# Nanobody substitutions against a DUF2513 protein

The target is a DUF2513 domain-containing protein from Hyphomicrobiales.

Target sequence, possibly one domain of the protein: MKRDMDLVRDVLLALEDVPAHFGAPVKLTIGQAPLAFADRPNGDVAYHIRIMTQGDLISMGGISEDGITIERYHGFRWLGHEFLDDVRDPKAWSAAKDGAKKVGSGSLGFIWEVAKSLGKYELGKRLGIPLS

Starting nanobody, numbered sequentially along the chain: QVQLQESGGGLVQAGGSLRLSCAASGRTDSLKAMGWFRQAPGKEREFVAAVGRRDGSTYNADSVKGRFTISRDNAKNTVSLQMNSLKPEDTAVYYCAAFEGGIINEKYVDYWGQGTQVTVSS

In silico complex, binder last:
């Protein structure tokens, strides 16, 4: 299964307003709101949620044997917040993907680094200070 | 731009049926999904059902599962909601919604219809 960073971003966007934490976990079902995604098979969504959990973007107790039920969703991890902050803006996300494509890189990690750099550059311009 | 026009609302007795329809016009090529939300008096707007453009996958709220069926006619850019076994709790203004993105969530609705009233009497 190939990693799709558009789906990763969409899952984070869908989950950012879910009021979950370890003391108040939330039950989620893949294929139902908030985890309903047009033209995305449930298996693709489940795969991405698992690797996002392994990558410390989000926290959960696991996906049940039915392949779609998350009995205990615990919310974002710090890295999930950082990534979404870098790629939330659709223009920044599109520009980062376009930039990676122009230099011949398909690496999703490179796309994220481009998005981080664009965010720092824009912030430096707006505040009138250099950011490295 | 996309414009949405609902039809089919009205008054019906409990146990009855209604069929809502929503026609999309304008730049409909950009749409990935269409669906329905509803808002009862004094309550927040809630998701009812949606259908994806490409594979026709449907998404239903638990409260209407088995009673409501959403369908889409891509040639006419219309979406319909067949509502069976209606209950007084289904009384609400029903809004057609269209999505340019893939996230089936109220926050990511790009276009709303004006709404059509459904009233279910006991």
């Amino acid at each position: 299964m190939k990693r799709d960073m558009d789906l990763v971003r969409d899952v984070l966007l869908a989950l950012e307003d879910v009021p979950a934490h370890f003391g108040a976990p939330v039950k989620l079902t893949i294929g139902q709101a908030p985890l309903a995604f047009a033209d995305r098979p449930n298996g693709d969504v489940a795969y991405h949620i698992r690797i996002m959990t392994q990558g410390d973007l989000i926290s959960m107790g696991g996906i049940s044997e039915d392949g779609i039920t998350i009995e205990r969703y615990h919310g974002f991890r710090w890295l999930g917040h950082e990534f979404l902050d870098d790629v939330r803006d659709p223009k920044a996300w599109s520009a980062a993907k376009d930039g990676a494509k122009k230099v011949g890189s398909g690496s999703l990690g490179f796309i994220w680094e481009v998005a981080k750099s664009l965010g720092k550059y824009e912030l430096g311009k707006r505040l009138g200070i250099p950011l490295s | 731009q996309v414009q949405l026009q609902e039809s089919g609302g009205g008054l019906v007795q409990a146990g009855g049926s209604l069929r809502l329809s929503c026609a999309a016009s304008g730049r409909t090529d950009s749409l990935k999904a269409m669906g329905w939300f509803r808002q009862a008096p004094g309550k927040e707007r809630e998701f009812v059902a949606a259908v994806g453009r490409r594979d026709g996958s449907t998404y239903n709220a638990d409260s209407v599962k088995g009673r409501f069926t959403i369908s889409r006619d891509n040639a006419k850019n219309t979406v319909s909601l067949q509502m069976n076994s209606l209950k007084p709790e289904d009384t609400a203004v029903y809004y057609c919604a269209a999505f340019e993105g893939g996230i089936i969530n109220e926050k990511y609705v790009d276009y709303w219809g004006q709404g059509t009233q459904v009233t279910v009497s006991s």

All structures and changes in binding described here are computational predictions, not measurements.

## Trial 1: R54F

The calculation is indifferent to R54F, so the starting design remains the baseline. In the binder's CDR2, Arg54 lies against target Asp39 and hydrogen-bonds to it through the backbone. Phe54 does both as well, which suggests that these contacts do not need a positive charge.

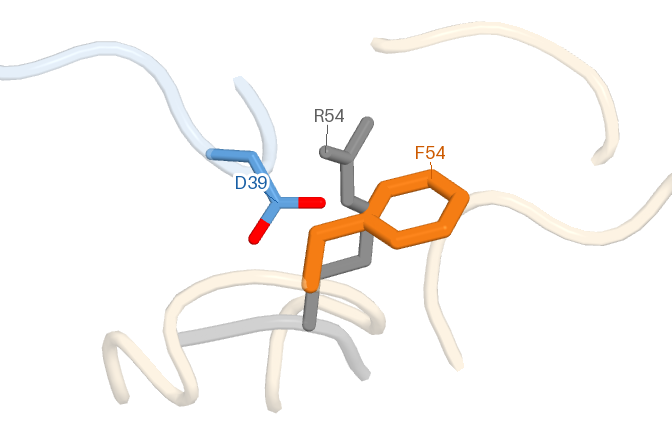
R54F beside target Asp39, with the old side chain in gray, the new one in orange and the target in blue. Throughout, dashed lines are the polar contacts of just the one model drawn; the text counts only contacts that most of the models share.

## Trial 2: D55R and I103R

Together, D55R and I103R are neither favored nor disfavored, and the baseline stands. In CDR2, Arg55 removes the like-charge pairing of Asp55 with target Asp39, and binder residues 53, 56 and 57 gain backbone hydrogen bonds to that aspartate.

In CDR3, Ile103 rests on target Asp10, Leu13, Ala14 and Phe37. Arg103 gives up Ala14 and forms a salt bridge with Asp10, but sits near the target's positive Arg9. Binder Arg54 also stops packing on Asp39, and binder Lys107 loses its salt bridge to target Glu16. Gains and losses may cancel.

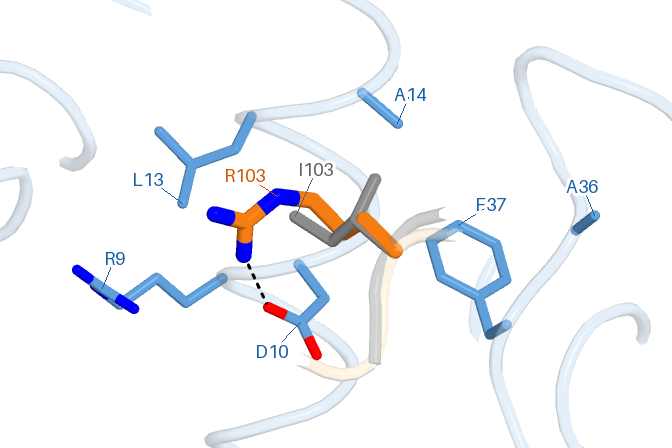
I103R with target Arg9, Asp10, Leu13, Ala14 and Phe37.

## Trial 3: Y59L

Y59L is favored by the calculation and becomes the baseline. Tyr59, in CDR2, touches target Ala36 and hydrogen-bonds to the backbone of target Phe37. Leu59 cannot make that bond, but it keeps Ala36 and adds target Gly31. A compact nonpolar side chain may fit these small loop residues better, enough to outweigh the lost bond and a lost salt bridge between binder Lys107 and target Glu16.

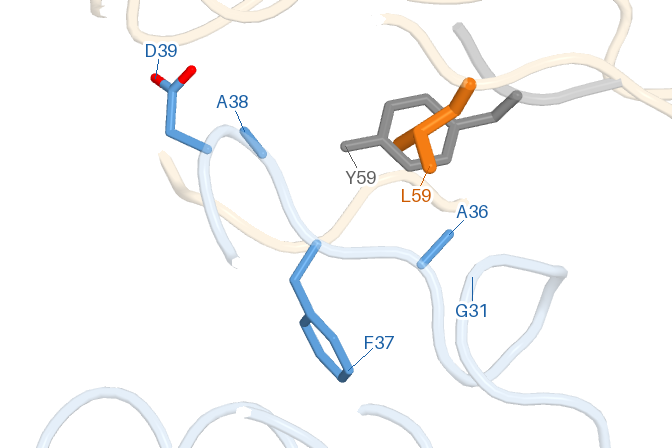
Y59L with target Gly31, Ala36 and Phe37.

## Trial 4: R53L and G102S

The calculation disfavors R53L with G102S, and neither is kept. Arg53, in CDR2, makes a backbone hydrogen bond to target Asp39, whereas Leu53 only grazes it. Binder Arg54 loses its backbone bond to Asp39 too, and framework Asp62 loses a hydrogen bond to target Gln32. In CDR3, Ser102 preserves the glycine's backbone bond with target Ala38. The visible losses point toward CDR2, though the two effects cannot be separated.

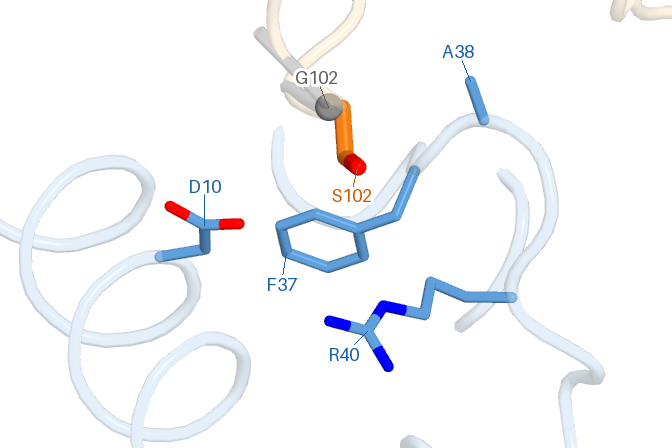
G102S with target Asp10, Phe37, Ala38 and Arg40.

## Trial 5: S57A and I103N

S57A with I103N is strongly disfavored, leaving the baseline in place. Ser57, in CDR2, has only a marginal contact with target Asp39, while Ile103 covers target Asp10, Leu13 and Phe37. The variant cannot be placed reliably on the target, so its contacts are unknown. A short, polar asparagine plausibly covers leucine and phenylalanine poorly, but the alanine may contribute to the loss.

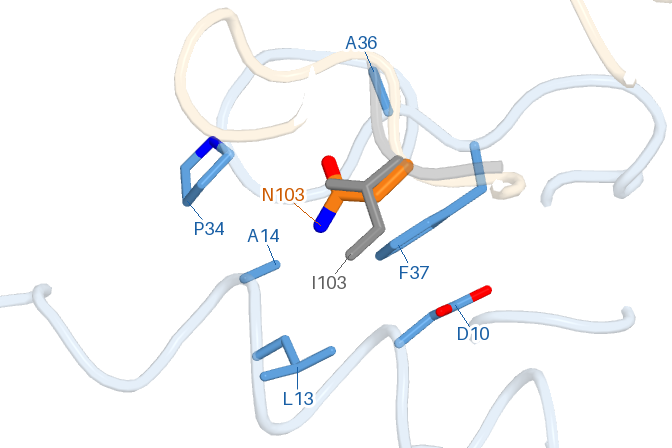
I103N with target Asp10, Leu13, Ala14 and Phe37.

## Trial 6: I104L

I104L is favored and joins Y59L in the baseline. Both isomers at this CDR3 position share a backbone hydrogen bond with target Ala36 and lie against Ala36, Phe37 and Ala38. The gains appear elsewhere: binder Asn60 makes a backbone hydrogen bond to target Gln32, and binder Asn105 meets target Pro34. Moving the side-chain branch one carbon outward may let the nanobody settle better against this loop.

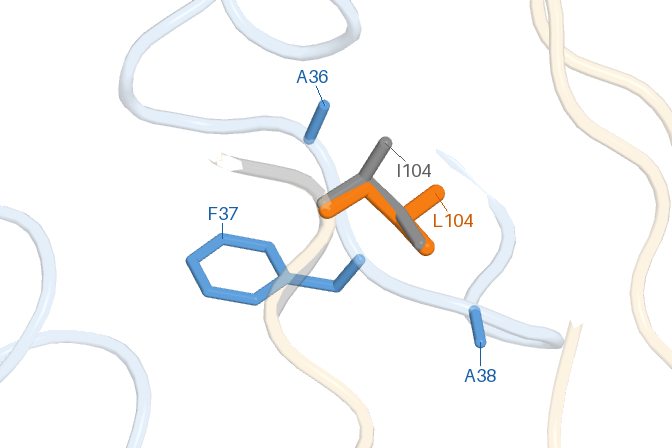
I104L with target Ala36, Phe37 and Ala38.

## Trial 7: D55T and G102K

The calculation favors D55T with G102K, and both are carried forward. Thr55 keeps the backbone bond and packing with target Asp39, but replaces a repelling carboxylate with a hydroxyl that hydrogen-bonds to it. Lys102 retains the backbone bond with target Ala38 and adds packing that glycine cannot offer, although its charge lies near target Arg40. Either substitution, or both, could account for the gain.

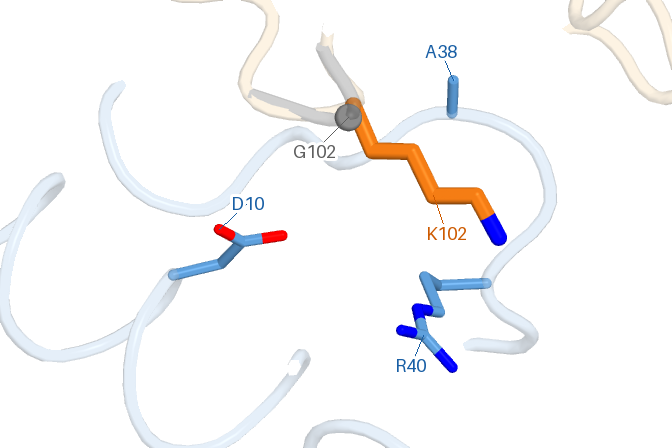
G102K with target Asp10, Ala38 and Arg40.

## Trial 8: L104R

L104R is heavily disfavored by the calculation and is dropped. Leu104 lies on target Ala36, Phe37 and Ala38, and with arginine there the model finds no dependable binding arrangement. A long, charged side chain probably suits this nonpolar patch poorly.

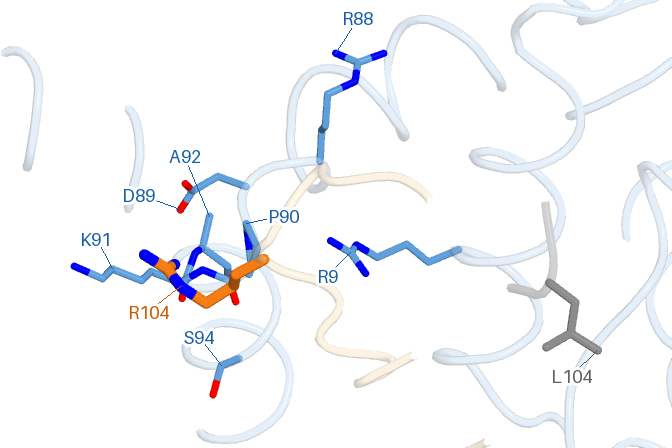
The L104R variant laid onto the baseline pose, with target Arg9 and Arg88 to Ala92.

## Trial 9: S57L and L104D

Combining S57L with L104D is strongly disfavored, so the baseline is unchanged. Leucine removes the hydroxyl with which Ser57 now hydrogen-bonds to target Asp39, and aspartate puts a charge where Leu104 meets target Ala36, Phe37 and Ala38. No trustworthy complex emerges. The cost of shielding a carboxylate from water is a likely cause, though this pair alone cannot establish it.

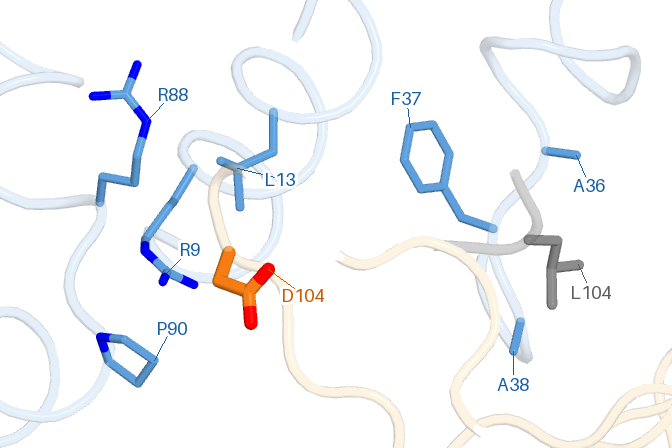
L104D, with the variant laid onto the baseline pose, and target Leu13, Ala36, Phe37 and Ala38.

## Trial 10: G52S

G52S makes no appreciable difference to the calculation and is not retained. Gly52, in CDR2, just brushes target Ala38 and Asp39. Ser52 adds a hydrogen bond to Asp39, but binder Arg53, Arg54 and Thr55 lose their backbone bonds to it. The hydroxyl seems to substitute for existing bonds instead of supplementing them.

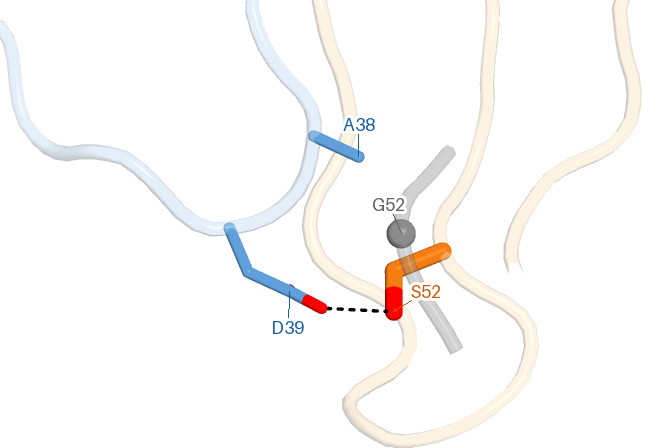
G52S with target Ala38 and Asp39.

## Trial 11: I103M

The calculation strongly disfavors I103M, and isoleucine stays. Met103 touches the same target residues as Ile103, namely Asp10, Leu13 and Phe37, so the contacts do not explain the drop. Being nonpolar is evidently not enough at this position.

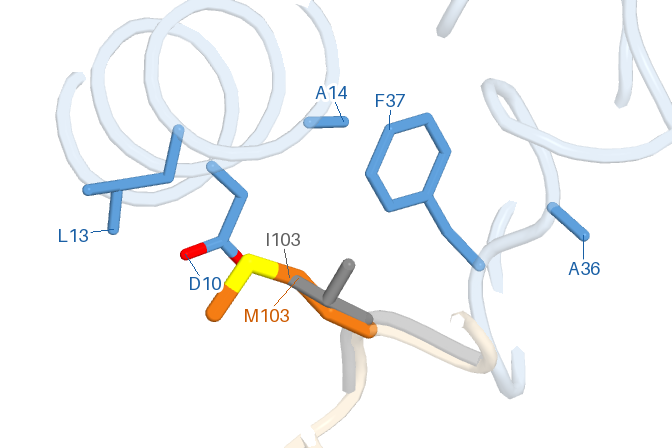
I103M with target Asp10, Leu13, Ala14 and Phe37.

## Trial 12: R54T and L104K

R54T with L104K is disfavored by a wide margin, and both are discarded. In the baseline, Arg54 packs against target Asp39 and hydrogen-bonds to it, including to its backbone, while Leu104 covers target Ala36 to Ala38. The variant's placement is too uncertain to assign contacts. Lys104 echoes the earlier charged replacements and is the likelier cause, but Thr54 is not tested alone.

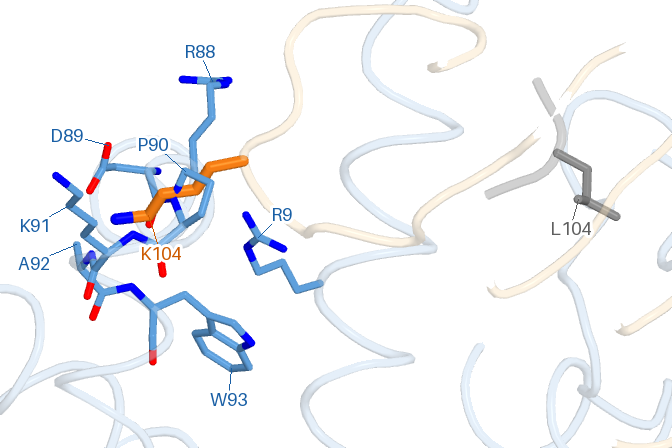
L104K, with the variant laid onto the baseline pose, and target Arg9 and Arg88 to Trp93.

## Trial 13: L104I and Y108W

L104I with Y108W is sharply disfavored, so the baseline holds. The first substitution restores the original isoleucine against target Ala36, Phe37 and Ala38. The second enlarges a CDR3 tyrosine that scarcely reaches target Leu13 and Glu16. Again the model yields no reliable complex. Ile104 supported binding predictions in earlier designs, which casts suspicion on the bulky tryptophan, but the reversion also undoes a gain and may behave differently in this baseline.

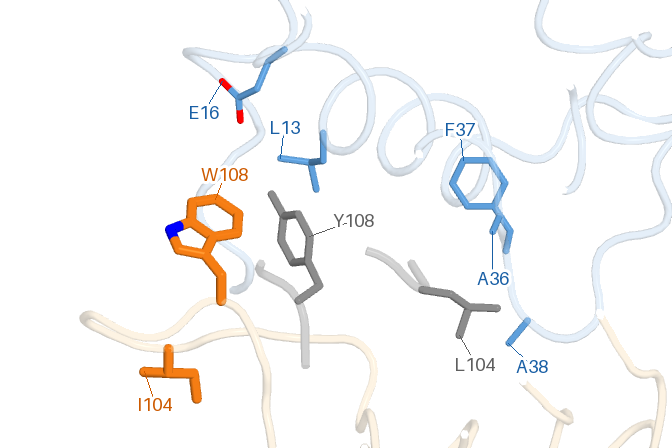
The L104I and Y108W variant laid onto the baseline pose, with target Leu13, Glu16, Ala36, Phe37 and Ala38.

## Trial 14: S57M

With S57M, the calculation shows no preference, and serine remains. Met57 gives up the hydrogen bond to target Asp39 and instead lies along target Asp39, Arg40 and Pro41. The broader packing appears to compensate for the lost bond.

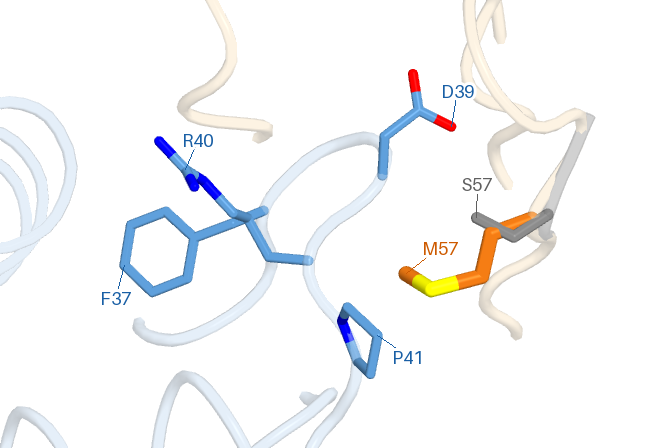
S57M with target Asp39, Arg40 and Pro41.

## Trial 15: T55Y

T55Y comes out level with the baseline and is not adopted. Tyr55 keeps the backbone bond and packing with target Asp39 but lacks the threonine's side-chain hydrogen bond, while binder Ser57 gains a backbone bond to the same aspartate. The threonine hydroxyl therefore seems replaceable.

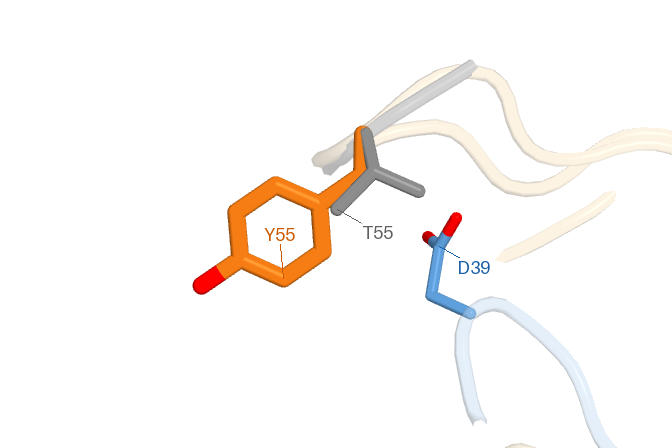
T55Y beside target Asp39.

## Trial 16: S57L

On its own, S57L is neutral in the calculation, and the baseline keeps Ser57. Like methionine, leucine trades the hydrogen bond to target Asp39 for packing on target Asp39, Arg40 and Pro41. Since trial 9 starts from this same baseline, its large loss now points to L104D.

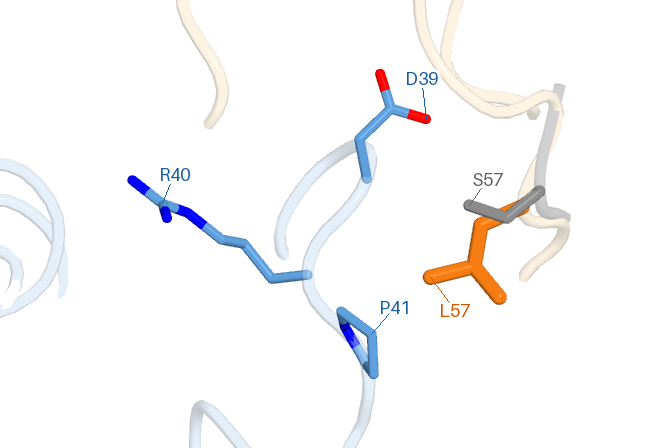
S57L with target Asp39, Arg40 and Pro41.

## The resulting design

The best design is the baseline from trial 7, carrying D55T, Y59L, G102K and I104L. The calculation strongly favors it over the starting nanobody, and its interface is predicted with confidence.

Final sequence: QVQLQESGGGLVQAGGSLRLSCAASGRTDSLKAMGWFRQAPGKEREFVAAVGRRTGSTLNADSVKGRFTISRDNAKNTVSLQMNSLKPEDTAVYYCAAFEGKILNEKYVDYWGQGTQVTVSS

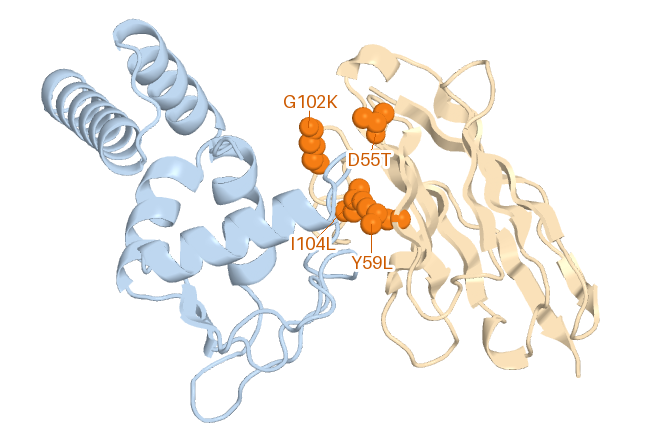
The final complex, with the target in pale blue, the binder in pale orange and the substituted side chains as orange spheres.

## What this target wants from a binder

The predictions favor a binder that holds the target loop from Gly31 to Arg40 with both CDR2 and CDR3. In CDR3, positions 102 and 104 make backbone hydrogen bonds with target Ala38 and Ala36. Leucine is preferred at 104, and every variant with a charge there is strongly disfavored. Isoleucine is the safest choice at 103, against target Asp10, Leu13 and Phe37: methionine is costly, and arginine is tolerated in its one pairing, with D55R. Binder Lys107 supplies salt bridges to target Glu16 and Asp17.

In CDR2, the predictions favor surrounding target Asp39 with hydrogen bonds, many from the backbone of positions 53 to 55. Side chains have some freedom here, with phenylalanine tolerated at 54, serine at 52, and methionine or leucine at 57. Uncharged threonine and tyrosine do equally well at 55, though the gain from D55T cannot be separated from that of G102K. Leucine is preferred to tyrosine at 59, against target Gly31 and Ala36, and framework Asn60 and Asp62 hold target Gln32.

The clearest things to avoid are a charge at 104 and methionine at 103. R53L, I103N and Y108W also call for caution, although each is disfavored only as part of a pair.